Designing an antibody against DNA-damage-inducible protein I

The binder, an antibody Fv, covers a surface of DNA-damage-inducible protein I from Photobacterium damselae made up of a helical face, neighbouring strands and several loops. Acidic and hydrophobic side chains lie close together there, beside a glycine-rich loop with an accessible backbone.

Target sequence: MLRIDLQIPKEGAGLPKDGIELIESELDHRIHCRWPDALIRVRRGTNTNLSISGTVKDEKEAISQIIEEMFDEAADWLYVQ

Starting design: VH: EVQLVQSGAEVKKPGASVKVSCKASGYTFTVYFMHWVRQAPGQGLEWIGGIFPYDGKTFYRRKFQGRVTMTADTSTSTVYMELSSLRSEDTAVYYCARTRPFRSRLDYWGQGTLVTVSS VL: DVQVTQSPSSLSASVGDRVTITCRSSESISFFSFFNGLSWYLHKPGKAPQLLIYEASKRASGVPDRFSGSGSGTDFTLTISSLQPEDFATYYCQQGSEETITFGQGTKVEIK

All structures and outcomes here come from a predictive model, not from measurement, and real binding may differ. Residues are numbered sequentially along each chain, without an antibody numbering scheme. Each trial makes one or more replacements in the working design, the best so far, and is compared with it.

1. Q: What does heavy-chain V31->M do in CDR-H1? A: It gives a predicted loss. Valine rests against target A75 and Y79, whereas with methionine the binder cannot be placed reliably. The longer, more flexible side chain may fit this spot poorly, and valine stays.

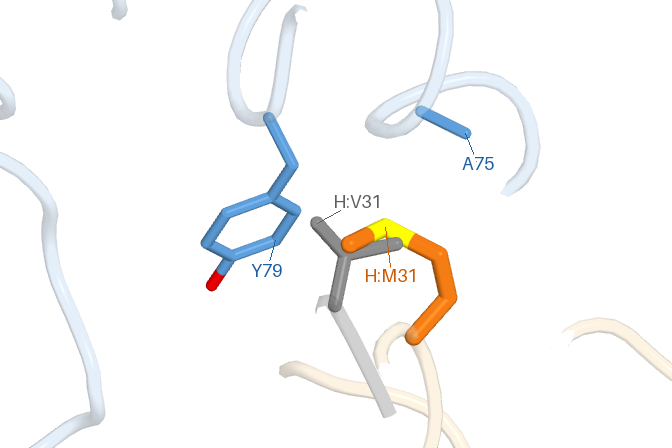
Heavy-chain V31->M is shown with target A75 and Y79, with the old side chain gray, the new one orange and target residues blue. Here and below, any dashes link polar atoms that lie close in one sampled model; the discussion ignores those that don't recur across predictions.

2. Q: How does heavy-chain R103->G in CDR-H3 fare? A: Predicted affinity is higher. Arginine makes a salt bridge with target D72, hydrogen bonds to the E68 backbone and touches F71, while glycine holds no lasting contact. However, heavy-chain R100 now pairs with target D72, heavy-chain P101 meets target A75, and light-chain F34 reaches target F71. Removing a bulky residue may let its neighbours settle more favorably. G103 enters the working design.

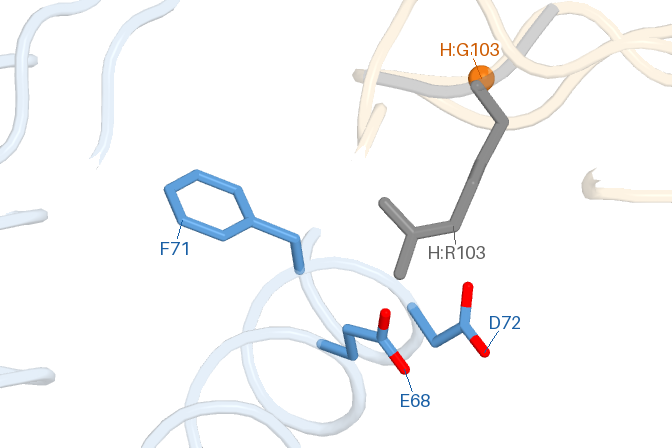
Heavy-chain R103->G is shown with target E68, F71 and D72.

3. Q: What follows from heavy-chain F33->Y in CDR-H1 with P101->I in CDR-H3? A: A predicted gain follows. Heavy-chain F33 only grazes target A13 and G14, while tyrosine packs against A13. Isoleucine keeps proline's contact with target Y79 but not A75. The binder shifts: among other changes, heavy-chain K57 hydrogen bonds to the target G12 backbone, and heavy-chain F102 leaves target A74 and L78. A closer fit to the glycine-rich loop may help, though neither replacement can be credited alone. Both are carried forward.

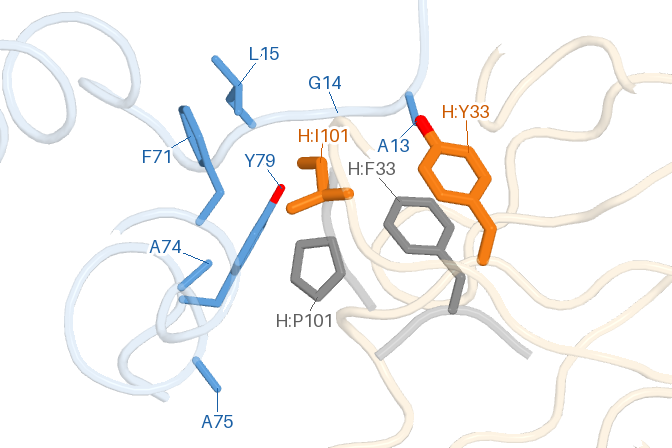
Heavy-chain P101->I and F33->Y are shown with target residues including A13, G14, A75 and Y79.

4. Q: What happens with heavy-chain F52->R and R100->G plus light-chain F32->L? A: The predicted loss is large. Beforehand, heavy-chain F52 touches target A13 and Y79, heavy-chain R100 forms salt bridges with target E68 and D72, and light-chain F32 lies against target L50, I52, K60 and S64. Afterwards, no dependable binding arrangement emerges. Losing two aromatic rings and a complementary charge together is probably too much, and all three replacements are dropped.

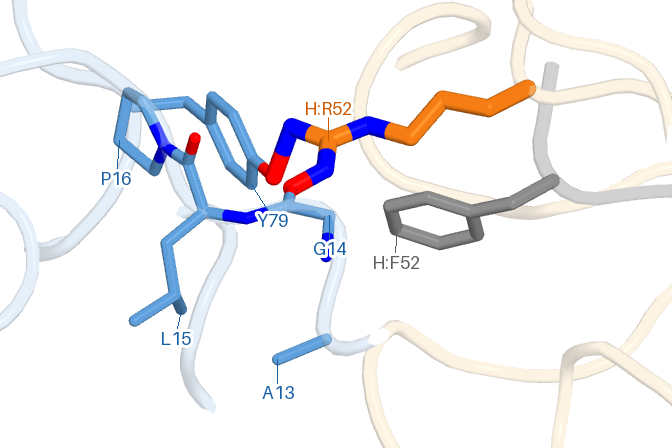
Heavy-chain F52->R is shown with target A13, G14, L15, P16 and Y79.

5. Q: What do light-chain S97->D and T100->L do in CDR-L3? A: Predicted affinity is lower, so neither is kept. Neither position holds a target contact before or after. Elsewhere, light-chain F32 trades hydrophobic target L50 and I52 for K57, E61 and a hydrogen bond to S64, and heavy-chain V31 loses target A75. The cost therefore seems indirect.

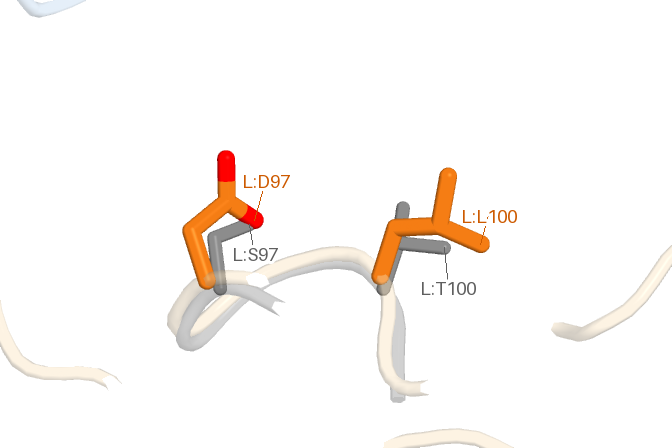
Light-chain S97->D and T100->L are shown, with no target residue near enough to draw.

6. Q: What is the effect of light-chain E99->Y in CDR-L3? A: Predicted affinity is about the same. Glutamate touches target G12 and hydrogen bonds to the A13 backbone, while tyrosine lies against P9 and G12. The ring's added packing may offset the lost bond. The working design keeps glutamate.

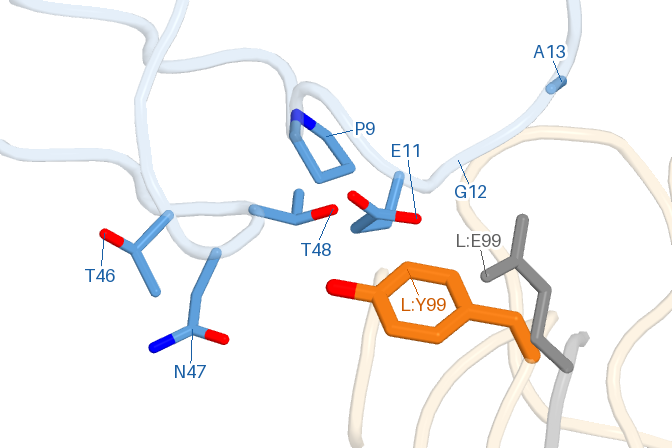
Light-chain E99->Y is shown with target residues including P9, E11, G12 and A13.

7. Q: How does heavy-chain D55->H in CDR-H2 turn out? A: It brings a predicted loss. Aspartate hydrogen bonds to the backbone of target G14, which histidine merely touches. The bond from light-chain E99 to target A13 also disappears, although some packing is gained elsewhere. A small hydrogen-bond acceptor seems to suit this loop better, and aspartate stays.

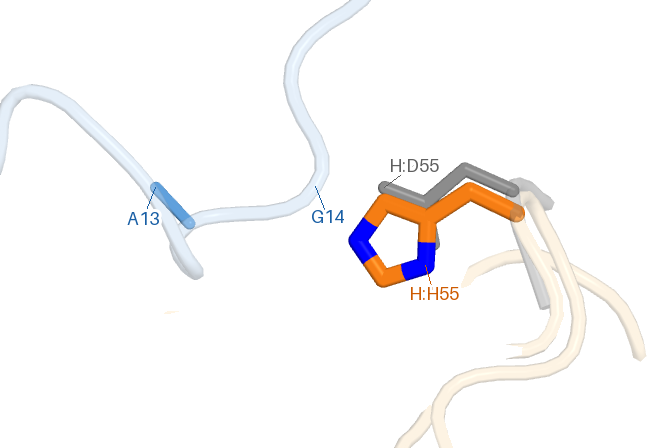
Heavy-chain D55->H is shown with target A13 and G14.

8. Q: What if heavy-chain T30->A in CDR-H1 accompanies light-chain E99->Y? A: Predicted affinity is essentially unchanged. Neither threonine nor alanine engages the target steadily. The new tyrosine again exchanges the bond to target A13 for packing on P9, and this time heavy-chain Y33 bonds to the target A13 backbone. Neither replacement is adopted.

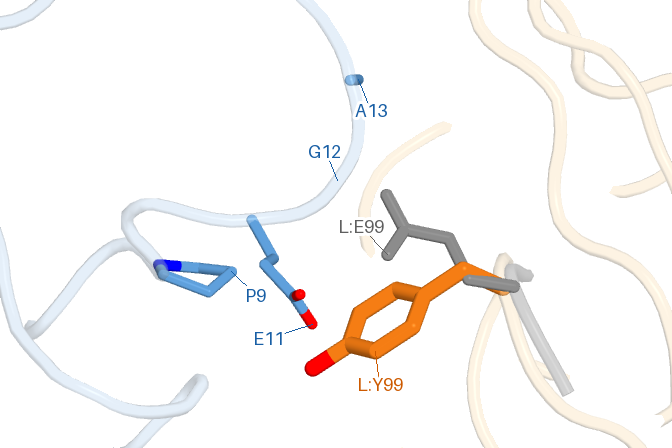
Light-chain E99->Y is shown with target P9, E11, G12 and A13.

9. Q: What does light-chain F32->M do in CDR-L1? A: It lowers predicted affinity. Phenylalanine spans the target's strand residues L50 and I52 and helix residues K60 and S64, whereas methionine only brushes S64. Several heavy-chain contacts also go. A flexible side chain apparently cannot bridge strand and helix as the flat ring does, so phenylalanine remains.

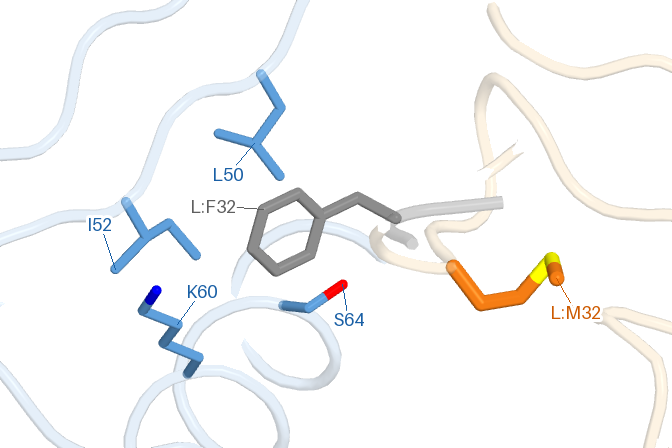
Light-chain F32->M is shown with target L50, I52, K60 and S64.

10. Q: What comes of heavy-chain F59->M with light-chain F31->N and F32->W? A: Predicted affinity is much lower. Heavy-chain position 59 has no stable contact either way. In the light chain, asparagine loses F31's contact with target K57, and tryptophan retains only target K60 of F32's partners. The larger ring may not fit between strand and helix, though its share of the loss is unknown. The set is discarded.

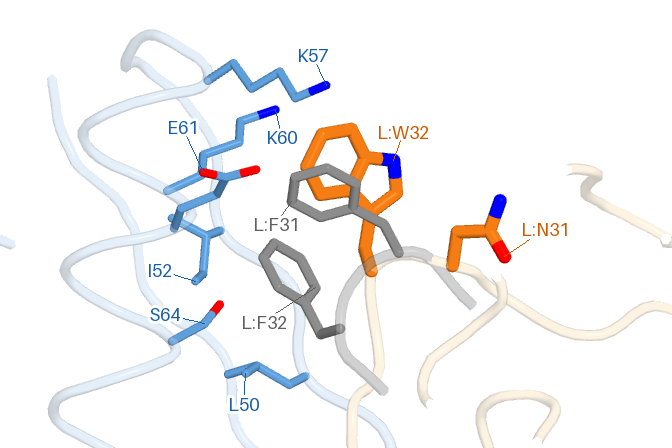
Light-chain F32->W and F31->N are shown with target L50, I52, K57, K60, E61 and S64.

11. Q: How does heavy-chain T99->L in CDR-H3 fare with light-chain E99->Y and T100->L? A: Together they give a predicted gain. Neither leucine contacts the target steadily, nor does either threonine before it. Tyrosine lies against target E11 and G12, and heavy-chain Y33 takes over from glutamate in bonding to the target A13 backbone. A similar exchange is neutral in trial 8, so the contacts do not fully explain the gain. The leucines may help shape the binder's loops. All three join the working design.

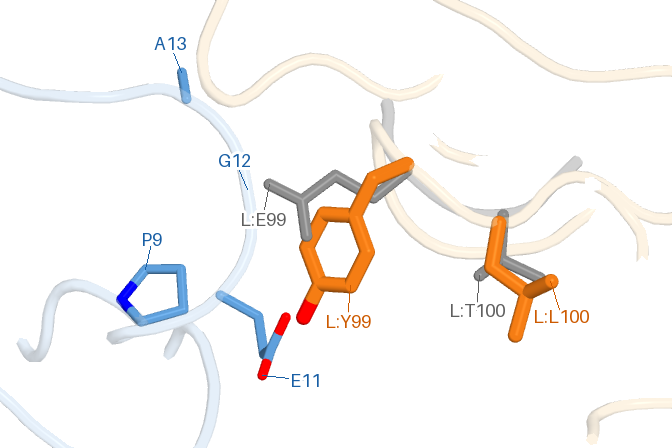
Light-chain E99->Y and T100->L are shown with target P9, E11, G12 and A13.

12. Q: What results from heavy-chain F59->H in CDR-H2 with light-chain F35->R in CDR-L1? A: A large predicted loss results. Histidine preserves the contact heavy-chain F59 now has with target G12. Light-chain F35 rests on target T48 and N49, but arginine instead forms a salt bridge with E61 and a hydrogen bond to S64 on the target helix. Light-chain F31 and F32 lose target K57 and I52, respectively, suggesting that the new polar bonds come at the expense of nearby packing. Neither replacement is kept.

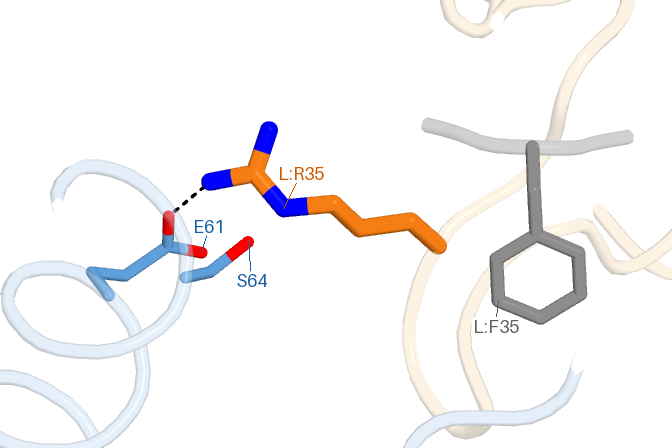
Light-chain F35->R is shown with target E61 and S64, with the old binder overlaid on the new pose.

13. Q: What is the effect of light-chain F34->W in CDR-L1? A: Predicted affinity falls. Tryptophan keeps phenylalanine's packing against target I67 and E68, adds F71 and hydrogen bonds to S64. These contacts do not explain the loss, though fitting the larger ring might introduce strain. Phenylalanine stays.

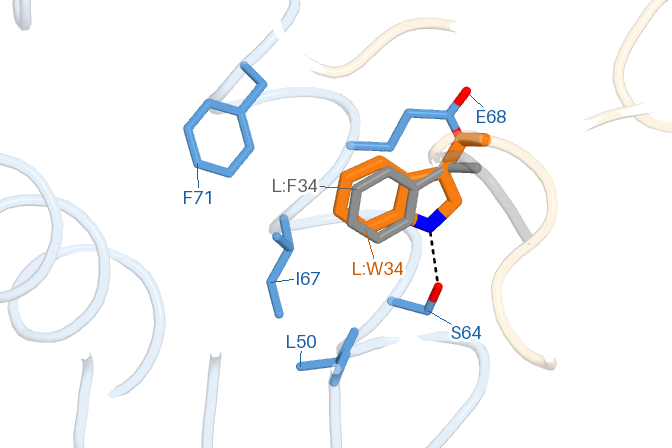
Light-chain F34->W is shown with target L50, S64, I67, E68 and F71.

14. Q: What happens with heavy-chain Y33->K and Y54->N plus light-chain Y99->E? A: Predicted affinity drops sharply. In the working design, heavy-chain Y33 holds target A13, heavy-chain Y54 touches target P16 and Y79, and light-chain Y99 covers target E11 and G12. Without these rings, the binder's position becomes uncertain. Charged or small polar side chains probably cannot supply the same packing around the loop, and the tyrosines are retained.

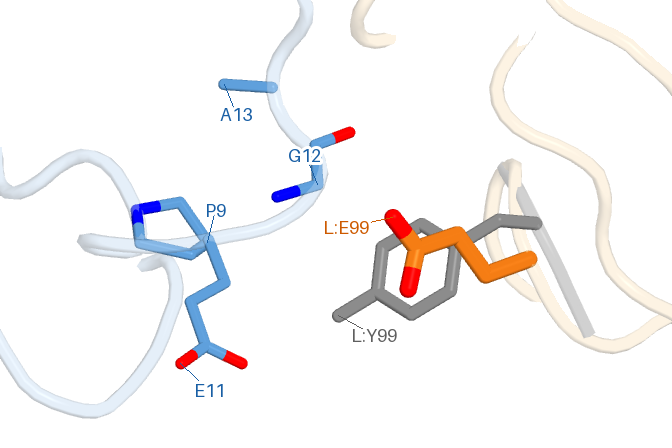
Light-chain Y99->E is shown with target P9, E11, G12 and A13.

15. Q: How does heavy-chain V31->I turn out? A: Predicted affinity holds about level. Isoleucine touches target A75 and Y79 just as valine does. Both branch next to the backbone, unlike methionine in trial 1, which may be why this replacement is tolerated. The working design keeps valine.

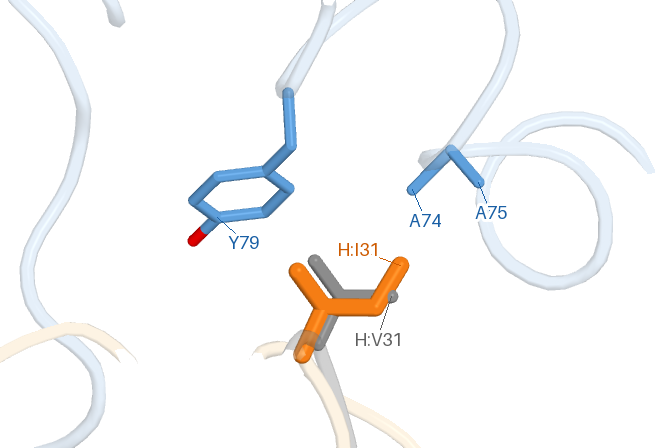
Heavy-chain V31->I is shown with target A74, A75 and Y79.

16. Q: What do heavy-chain V31->F and light-chain F34->S do together? A: They cause a large predicted loss. The original residues meet target A75 and Y79, and I67 and E68, respectively, but the variant has no trustworthy placement. Phenylalanine may crowd the first site while serine leaves the second uncovered, and the trial cannot separate these effects. Both are dropped.

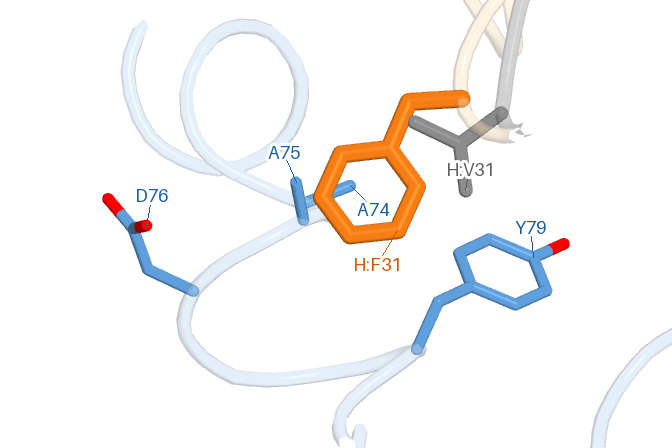
Heavy-chain V31->F is shown with target A74, A75, D76 and Y79, with the variant overlaid on the earlier design's pose.

17. Q: What follows from heavy-chain F52->Y in CDR-H2 with light-chain F35->L and Y99->E? A: Predicted affinity is far lower. The new tyrosine keeps target A13 but hydrogen bonds to Y79 instead of packing on it. Leucine keeps target T48 and loses N49, while glutamate swaps packing on target E11 and G12 for a bond to the A13 backbone. Heavy-chain R100 also loses its salt bridge with target E68. Reduced packing and the lost charge pair may outweigh the new bonds. None is adopted.

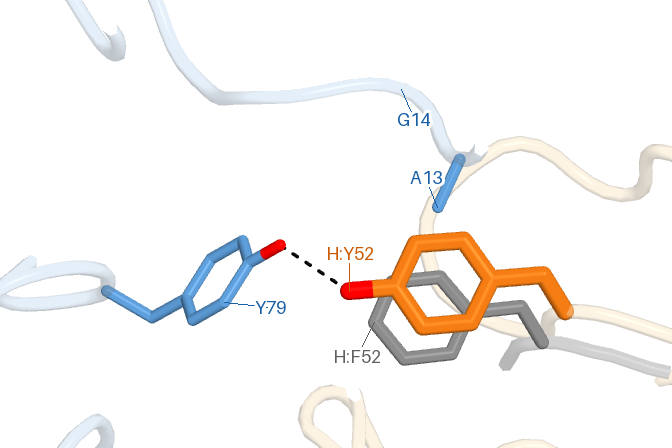
Heavy-chain F52->Y is shown with target A13, G14 and Y79.

The best design overall is the working design from trial 11, with a large predicted gain over the start and a confidently modelled interface. It carries heavy-chain F33->Y, T99->L, P101->I and R103->G, with light-chain E99->Y and T100->L.

Final design: VH: EVQLVQSGAEVKKPGASVKVSCKASGYTFTVYYMHWVRQAPGQGLEWIGGIFPYDGKTFYRRKFQGRVTMTADTSTSTVYMELSSLRSEDTAVYYCARLRIFGSRLDYWGQGTLVTVSS VL: DVQVTQSPSSLSASVGDRVTITCRSSESISFFSFFNGLSWYLHKPGKAPQLLIYEASKRASGVPDRFSGSGSGTDFTLTISSLQPEDFATYYCQQGSEYLITFGQGTKVEIK

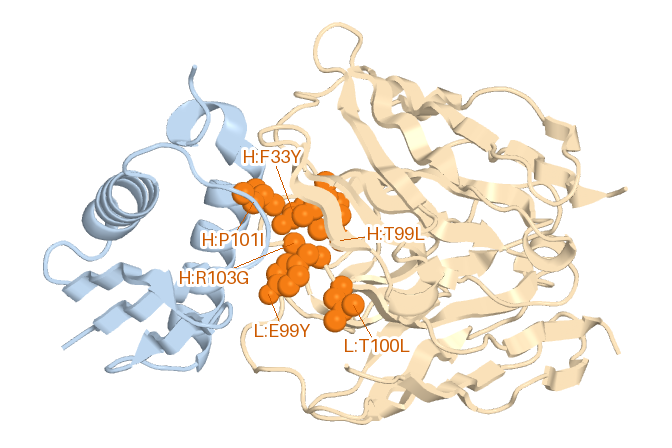
The whole final complex is shown with the target pale blue, the binder pale orange and side chains that differ from the start as orange spheres.

Against this target, the predictions favor aromatic packing on either side of a charge-matched helix. Along the target's strand and helix, they favor phenylalanine at light-chain 32 and 34, and probably at 31 and 35, which are changed only in combinations. Around the target's glycine-rich loop and Y79, they favor rings at heavy-chain 33, 52 and 54, with heavy-chain Y33 and D55 hydrogen bonding to the loop backbone. Heavy-chain 31 suits valine or isoleucine, and light-chain 99 accepts tyrosine, though with no predicted gain on its own.

In the middle, heavy-chain I101 and F102 supply hydrophobic packing against target Y79 and F71. Positive charges at heavy-chain R100 and R105 and light-chain K58 complement target E68, with R100 also reaching target D72, yet heavy-chain 103 does better as glycine than as another arginine.

The predictions argue against methionine at heavy-chain 31 or light-chain 32, histidine at heavy-chain 55, tryptophan at light-chain 34, and removing several interface rings at once. An extra hydrogen bond or salt bridge does not by itself mean higher predicted affinity, so each replacement is best judged by the fit of the whole interface.